# Mutating an antibody Fv against rat alpha-1B-glycoprotein

The target was the Ig-like V-type domain of rat alpha-1B-glycoprotein: GPAPKPRLEALWKGKVPLGHEAIFQCHGHVPRVSMELVREGFKTPFWMASTTSTSAFLKLSFVGPQHTGNYSCRYTALSPFTFESGISDPVEVVVEGS

The starting Fv, with each chain numbered sequentially, was: VH: EVQLVESGAEVKKPGASVKVSCKASGYTFTDNGITWVRQAPGQGLEWMGWINPEYGNTNYAQRLQGRVTMTTDTSTSTAYMELRSLRSDDTAVYYCARGIYRRGGRYTIYFQPWGQGTLVTVSS VL: DIQMTQSPSSLSASVGDRVTITCRASQSILNLLNWYQQKPGKAPKLLISAADTLQSGVPSRFSGSGSGTDFTLTISSLQPDDFATYYCQQGFNTSLTFGQGTKLEIK

Every structure and change in binding described here was predicted by computer, and none was measured.

## Mutant 1: H:R103→W

The first mutation placed tryptophan in CDR-H3 (H: and L: mark the binder's heavy and light chains, and target residues have no prefix). H:R103 had rested against R74, bringing positive charges close together.

Predicted affinity was essentially unchanged, and the starting design remained the parent sequence. The tryptophan found no lasting contact, so any relief from repulsion may have been offset by lost packing.

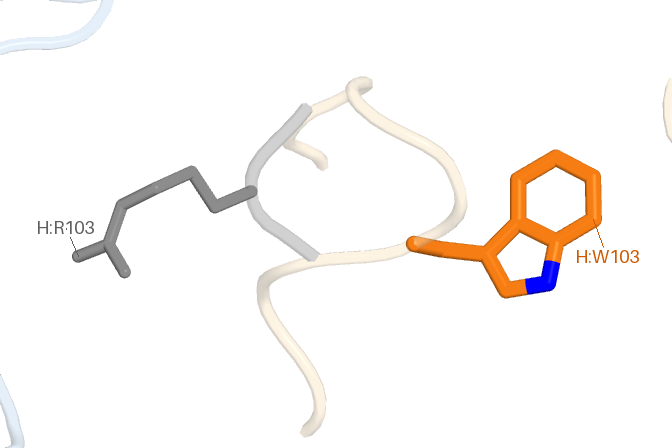
H:R103→W, with the old binder overlaid on the new pose, the old side chain in gray and the new in orange; target residues, blue elsewhere, are too distant to appear. In every panel, a dashed line is a polar contact in that particular model; the text follows the consensus of the predictions, so the two can differ.

## Mutant 2: H:D31→E and H:R103→K

H:D31, in CDR-H1, formed a salt bridge with K43, while H:R103 lay against R74. Both mutations preserved charge.

The predicted effect was neutral, and neither was kept. Glutamate maintained the salt bridge despite its extra length, and lysine made no steady contact. The arginine at H:103 seemed to contribute little in this pose.

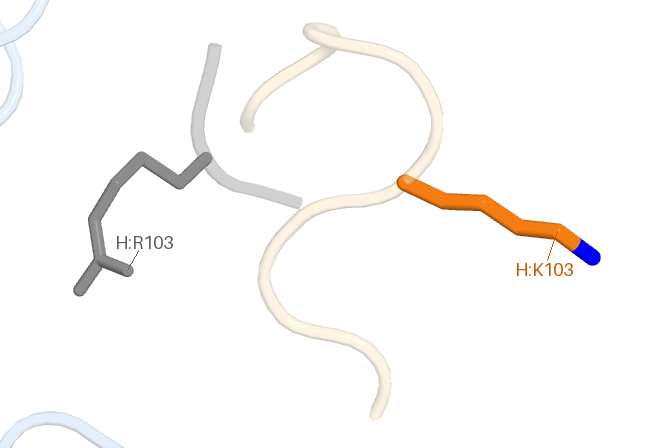
H:R103→K, with the old binder overlaid on the new pose and no target residue near enough to show.

## Mutant 3: H:D31→R and H:I109→V

This pair reversed the charge facing K43 and shortened H:I109, a CDR-H3 residue that packed against M48.

The mutant underperformed badly in silico and was discarded. No reliable binding mode emerged, leaving its contacts unknown. Arginine could have repelled K43, and valine, one carbon smaller than isoleucine, could have loosened the fit against M48.

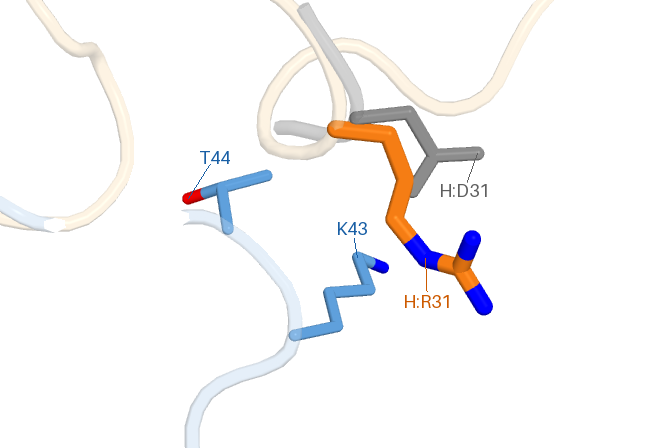
H:D31→R near K43 and T44, with the mutant overlaid on the parent's pose.

## Mutant 4: H:I109→V and L:L30→Y

The same shortening beside M48 was combined with a mutation in CDR-L1, where L:L30 touched R32 and L78.

Predicted affinity was far lower, so the parent sequence stayed. Again the complex could not be modelled with confidence. Suspicion fell on the valine shared with mutant 3, but it was never tested alone, and the bulky tyrosine might also have crowded its site.

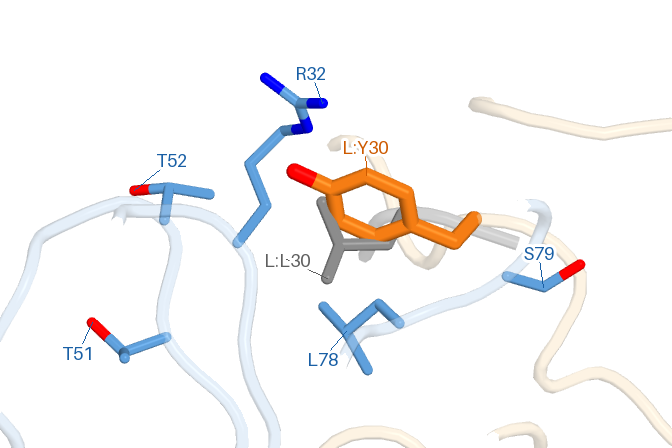
L:L30→Y among R32, T51, T52, L78 and S79.

## Mutant 5: H:Y55→N

H:Y55, in CDR-H2, lay against F42, T44 and F46. It hydrogen-bonded to the backbone of T44 and, through its own backbone, to H67.

This single mutation outperformed the starting design in silico and became the parent sequence. Asparagine still touched F42 and F46 but lacked the tyrosine's hydrogen bonds. Nearby, H:N57 gained packing against F46, while L:L30 lost touch with R32. These contacts did not readily explain the gain, though a smaller polar residue may have let CDR-H2 settle more comfortably against the target's loop.

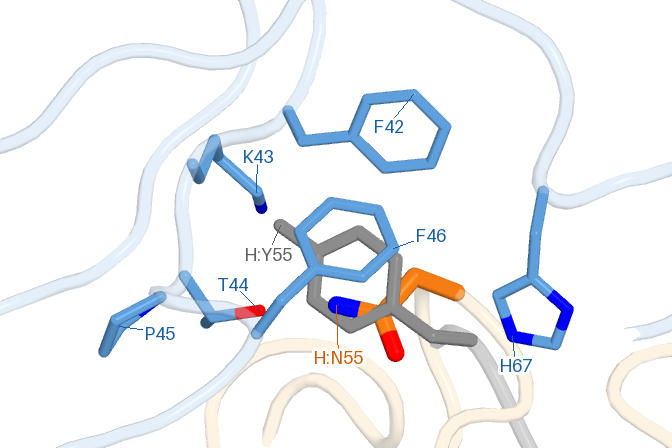
H:Y55→N beside the stretch from F42 to F46 and H67.

## Mutant 6: H:N57→D and H:G104→D

Both mutations introduced negative charge. H:N57, in CDR-H2, packed against F46 and hydrogen-bonded to its backbone, whereas H:G104, in CDR-H3, only grazed T76 and A77.

The predicted effect was negative, and the pair was dropped. H:D57 still touched F46 but exchanged the backbone bond for one to H67, and H:D104 merely brushed T82. Elsewhere, L:T94 gained a hydrogen bond to the M48 backbone and H:Y101 lost one to E36. Aspartate lacks asparagine's side-chain hydrogen-bond donor and is less flexible than glycine, so either mutation could have been costly.

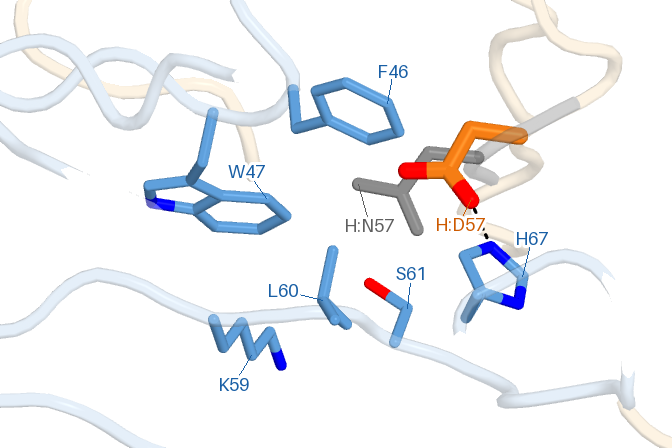
H:N57→D with F46, W47, K59, L60, S61 and H67.

## Mutant 7: H:N57→Q and H:R103→Y

Here the amide that contacted F46 was lengthened by one carbon. The other mutation removed H:R103, which in the current parent formed salt bridges with E36 and E84 while remaining near R74.

Predicted affinity was higher, and both mutations entered the parent sequence. H:Q57 packed against F46 and L60 and hydrogen-bonded to H67 and the backbones of S61 and F62. H:N55 also gained a bond to the P45 backbone. H:Y103 had no steady partner and H:Y101 lost E36, but H:R102 now paired with E84, close to R74. Glutamine's longer reach was a plausible source of the gain, although it was not tested separately.

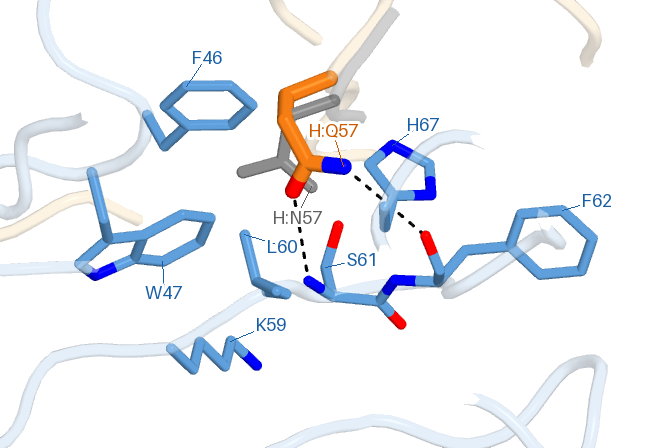
H:N57→Q with F46, W47, the stretch from K59 to F62, and H67.

## Mutant 8: H:N59→R and H:R102→L

H:N59, in CDR-H2, rested on W47. H:R102, in CDR-H3, held the salt bridge with E84 near R74.

The predicted effect was strongly negative, and neither mutation was retained. H:R59 still touched W47 and added a hydrogen bond to the M48 backbone. However, H:L102 made no lasting contact, and H:Q57 lost its bond to F62. The cost may have come from fitting a long, charged side chain beside W47, from losing the arginine at H:102, or from both.

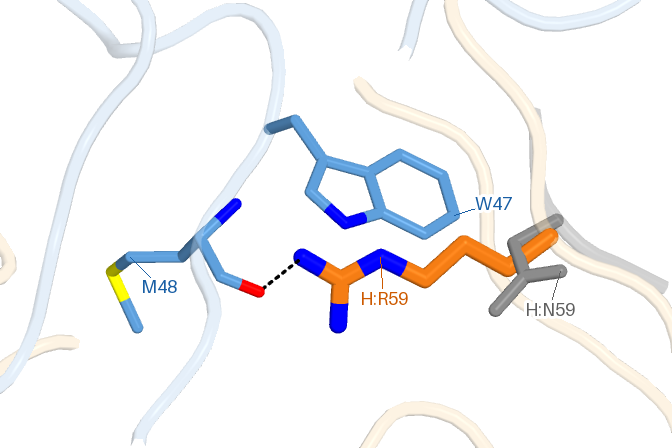
H:N59→R next to W47 and M48.

## Mutant 9: L:L30→I and L:L32→E

Both positions belonged to CDR-L1. L:L30 now touched R32, T52 and L78, and L:L32 also leaned on L78.

In silico, the mutant performed about as well as the parent sequence, which was retained. Both new residues kept the old partners, and H:R106 gained contact with E36. The H:R102 salt bridge and the H:Q57 bond to F62 disappeared with no net penalty, suggesting that their loss alone did not explain mutant 8.

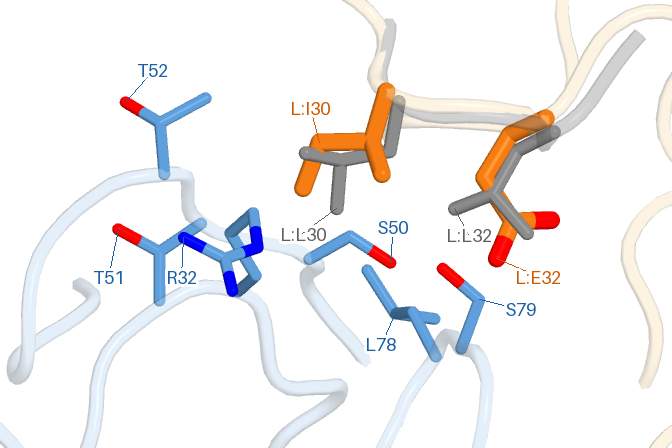
L:L30→I and L:L32→E with R32, S50, T51, T52, L78 and S79.

## Mutant 10: L:L30→I and L:T94→P

Isoleucine again replaced the leucine touching R32, T52 and L78. This time it came with proline in CDR-L3, where L:T94 packed against W47.

The mutant outperformed the parent sequence in silico and replaced it. L:I30 kept R32 and T52 but not L78, and H:Q57 lost its bond to F62. L:P94 packed against W47, now joined by H:W50. Proline stiffens a loop and offers a nonpolar ring that suits an aromatic face. It seemed the likelier contributor, given that isoleucine had brought no gain in mutant 9, but neither was isolated.

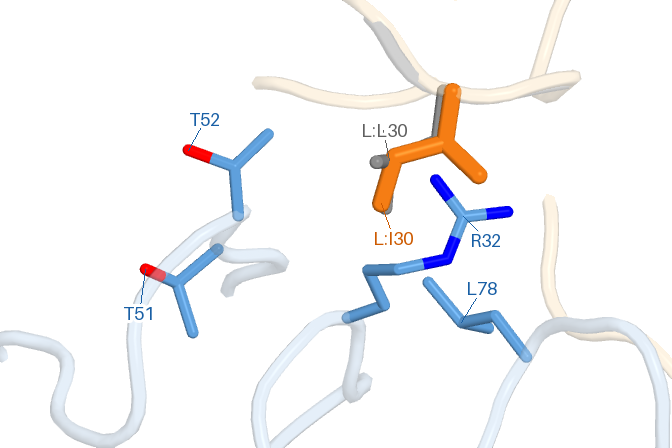
L:L30→I among R32, T51, T52 and L78.

## Mutant 11: H:T108→I and L:L32→E

H:T108, in CDR-H3, had no steady contact with the target, while L:L32 lay against L78.

Predicted affinity stayed about level, and the pair was not adopted. H:I108 likewise found no partner. L:E32 kept L78 and hydrogen-bonded to S50, but H:Y101 lost its packing on P45. The new bond may only have repaid the cost of drawing a charged group partly out of water.

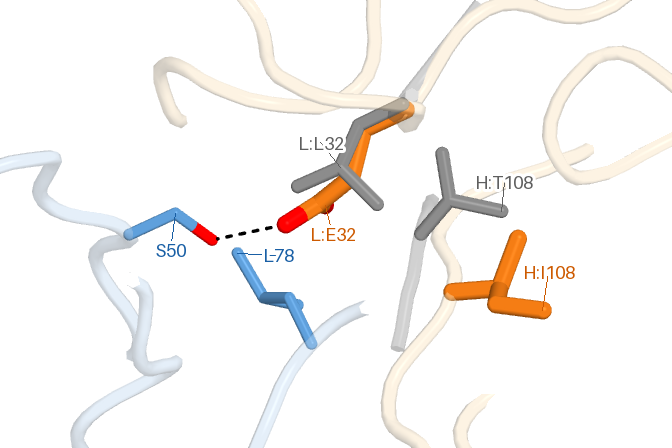
L:L32→E and H:T108→I, with S50 and L78.

## Mutant 12: L:N31→D

This mutation added a negative charge in CDR-L1, where L:N31 made only glancing contact with S79.

The predicted effect was negligible, and the parent sequence stood. Aspartate skimmed S79 in the same way, probably too far out at the rim for its charge to matter.

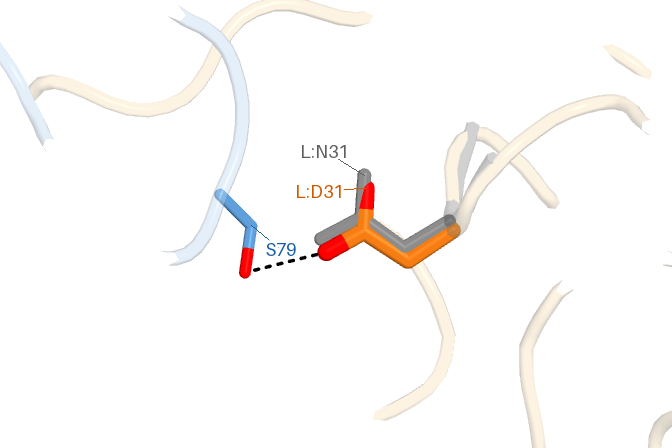
L:N31→D near S79.

## Mutant 13: H:N55→I

Isoleucine replaced a polar residue of similar size. H:N55 touched F42 and F46, hydrogen-bonded to the P45 backbone, and used its own backbone to bond to H67.

Predicted affinity was much lower, and asparagine was retained. Isoleucine touched both phenylalanines but made neither hydrogen bond. H:Q57 shifted its packing from F46 to S61, and H:T58 lost a backbone bond to S61. A branched, nonpolar residue may have distorted this part of CDR-H2. Tyrosine, asparagine and isoleucine all reached F42 and F46, so the differences probably lay in loop fit and polarity.

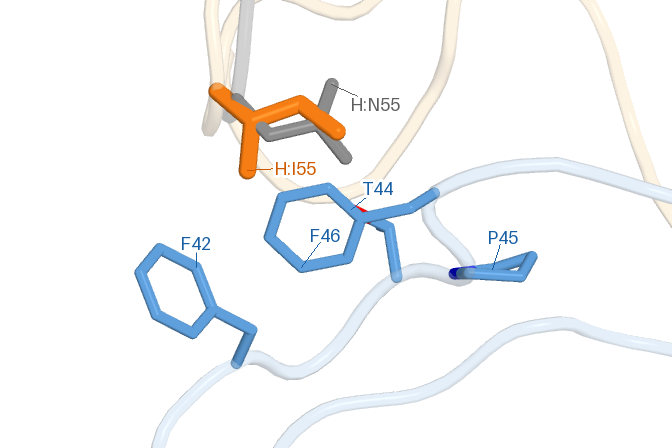
H:N55→I beside F42, T44, P45 and F46.

## Mutant 14: H:Y110→T

This mutation removed an aromatic ring from CDR-H3 at a position with no lasting target contact.

The mutant roughly matched the parent sequence in silico and was not carried forward. Threonine also stayed clear of the target, suggesting that the modelled interface did not depend on the ring.

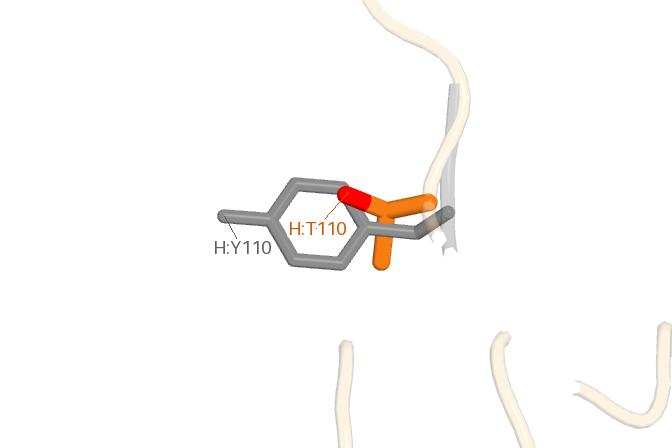
H:Y110→T, with no target residue near enough to show.

## Mutant 15: L:L32→E and L:G91→V

Glutamate once more replaced the leucine resting on L78. Alongside it, valine replaced L:G91, a CDR-L3 residue without a steady partner.

Predicted affinity hardly moved, so the parent sequence was unchanged. L:E32 again touched L78 and bonded to S50, while L:V91 did not engage the target. H:R106 gained packing on S79 and T82 and a hydrogen bond to the P80 backbone. These added contacts, perhaps too exposed to matter, brought no net benefit.

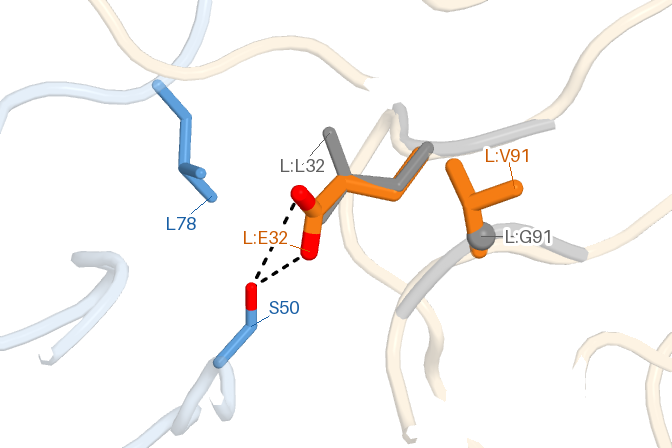
L:L32→E and L:G91→V, with S50 and L78.

## The resulting design

Mutant 10 was the best overall, carrying H:Y55→N, H:N57→Q, H:R103→Y, L:L30→I and L:T94→P. Its interface was modelled with confidence, and its predicted affinity was far higher than that of the starting design.

Its sequence was: VH: EVQLVESGAEVKKPGASVKVSCKASGYTFTDNGITWVRQAPGQGLEWMGWINPENGQTNYAQRLQGRVTMTTDTSTSTAYMELRSLRSDDTAVYYCARGIYRYGGRYTIYFQPWGQGTLVTVSS VL: DIQMTQSPSSLSASVGDRVTITCRASQSIINLLNWYQQKPGKAPKLLISAADTLQSGVPSRFSGSGSGTDFTLTISSLQPDDFATYYCQQGFNPSLTFGQGTKLEIK

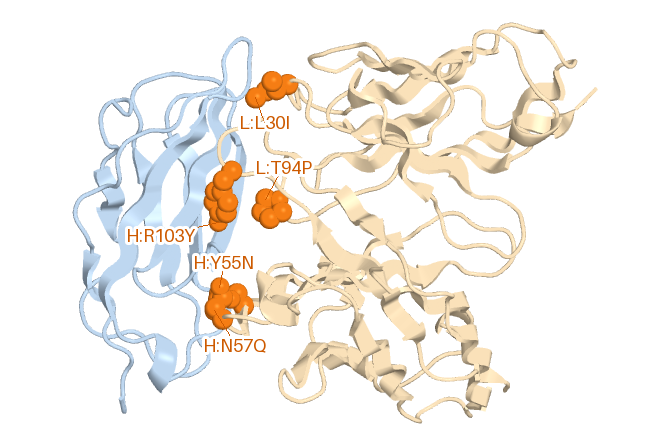
The final complex, with the target in pale blue, the binder in pale orange and the mutated side chains as orange spheres.

## What the target asked of a binder

The predictions favored polar CDR-H2 residues along the stretch from F42 to F46. H:N52, H:E54 and H:N55 hydrogen-bonded to its backbone, and H:Q57 reached on to L60, S61 and H67. The clearest preference, established by single mutations, was for asparagine at H:55 over tyrosine or isoleucine. An acid at H:31, either aspartate or glutamate, paired with K43.

Around W47 and M48, the favored design used mostly rings and nonpolar side chains. H:W50, H:N59 and L:P94 met W47, while H:Y101 and H:I109 covered M48. L:F92 lay along S50 to T52, with aliphatic L:I30 beside R32 and L:L32 against L78. H:Y107 touched T76, and H:Y103 had come to rest on R74.

The predictions argued against isoleucine at H:55. Less certainly, because these came in pairs, they disfavored valine at H:109, arginine at H:31 or H:59, tyrosine at L:30, leucine at H:102 and aspartate at H:57 or H:104. Mutants involving L:31, L:32, L:91, H:108 or H:110 changed predicted affinity little, even when they added contacts.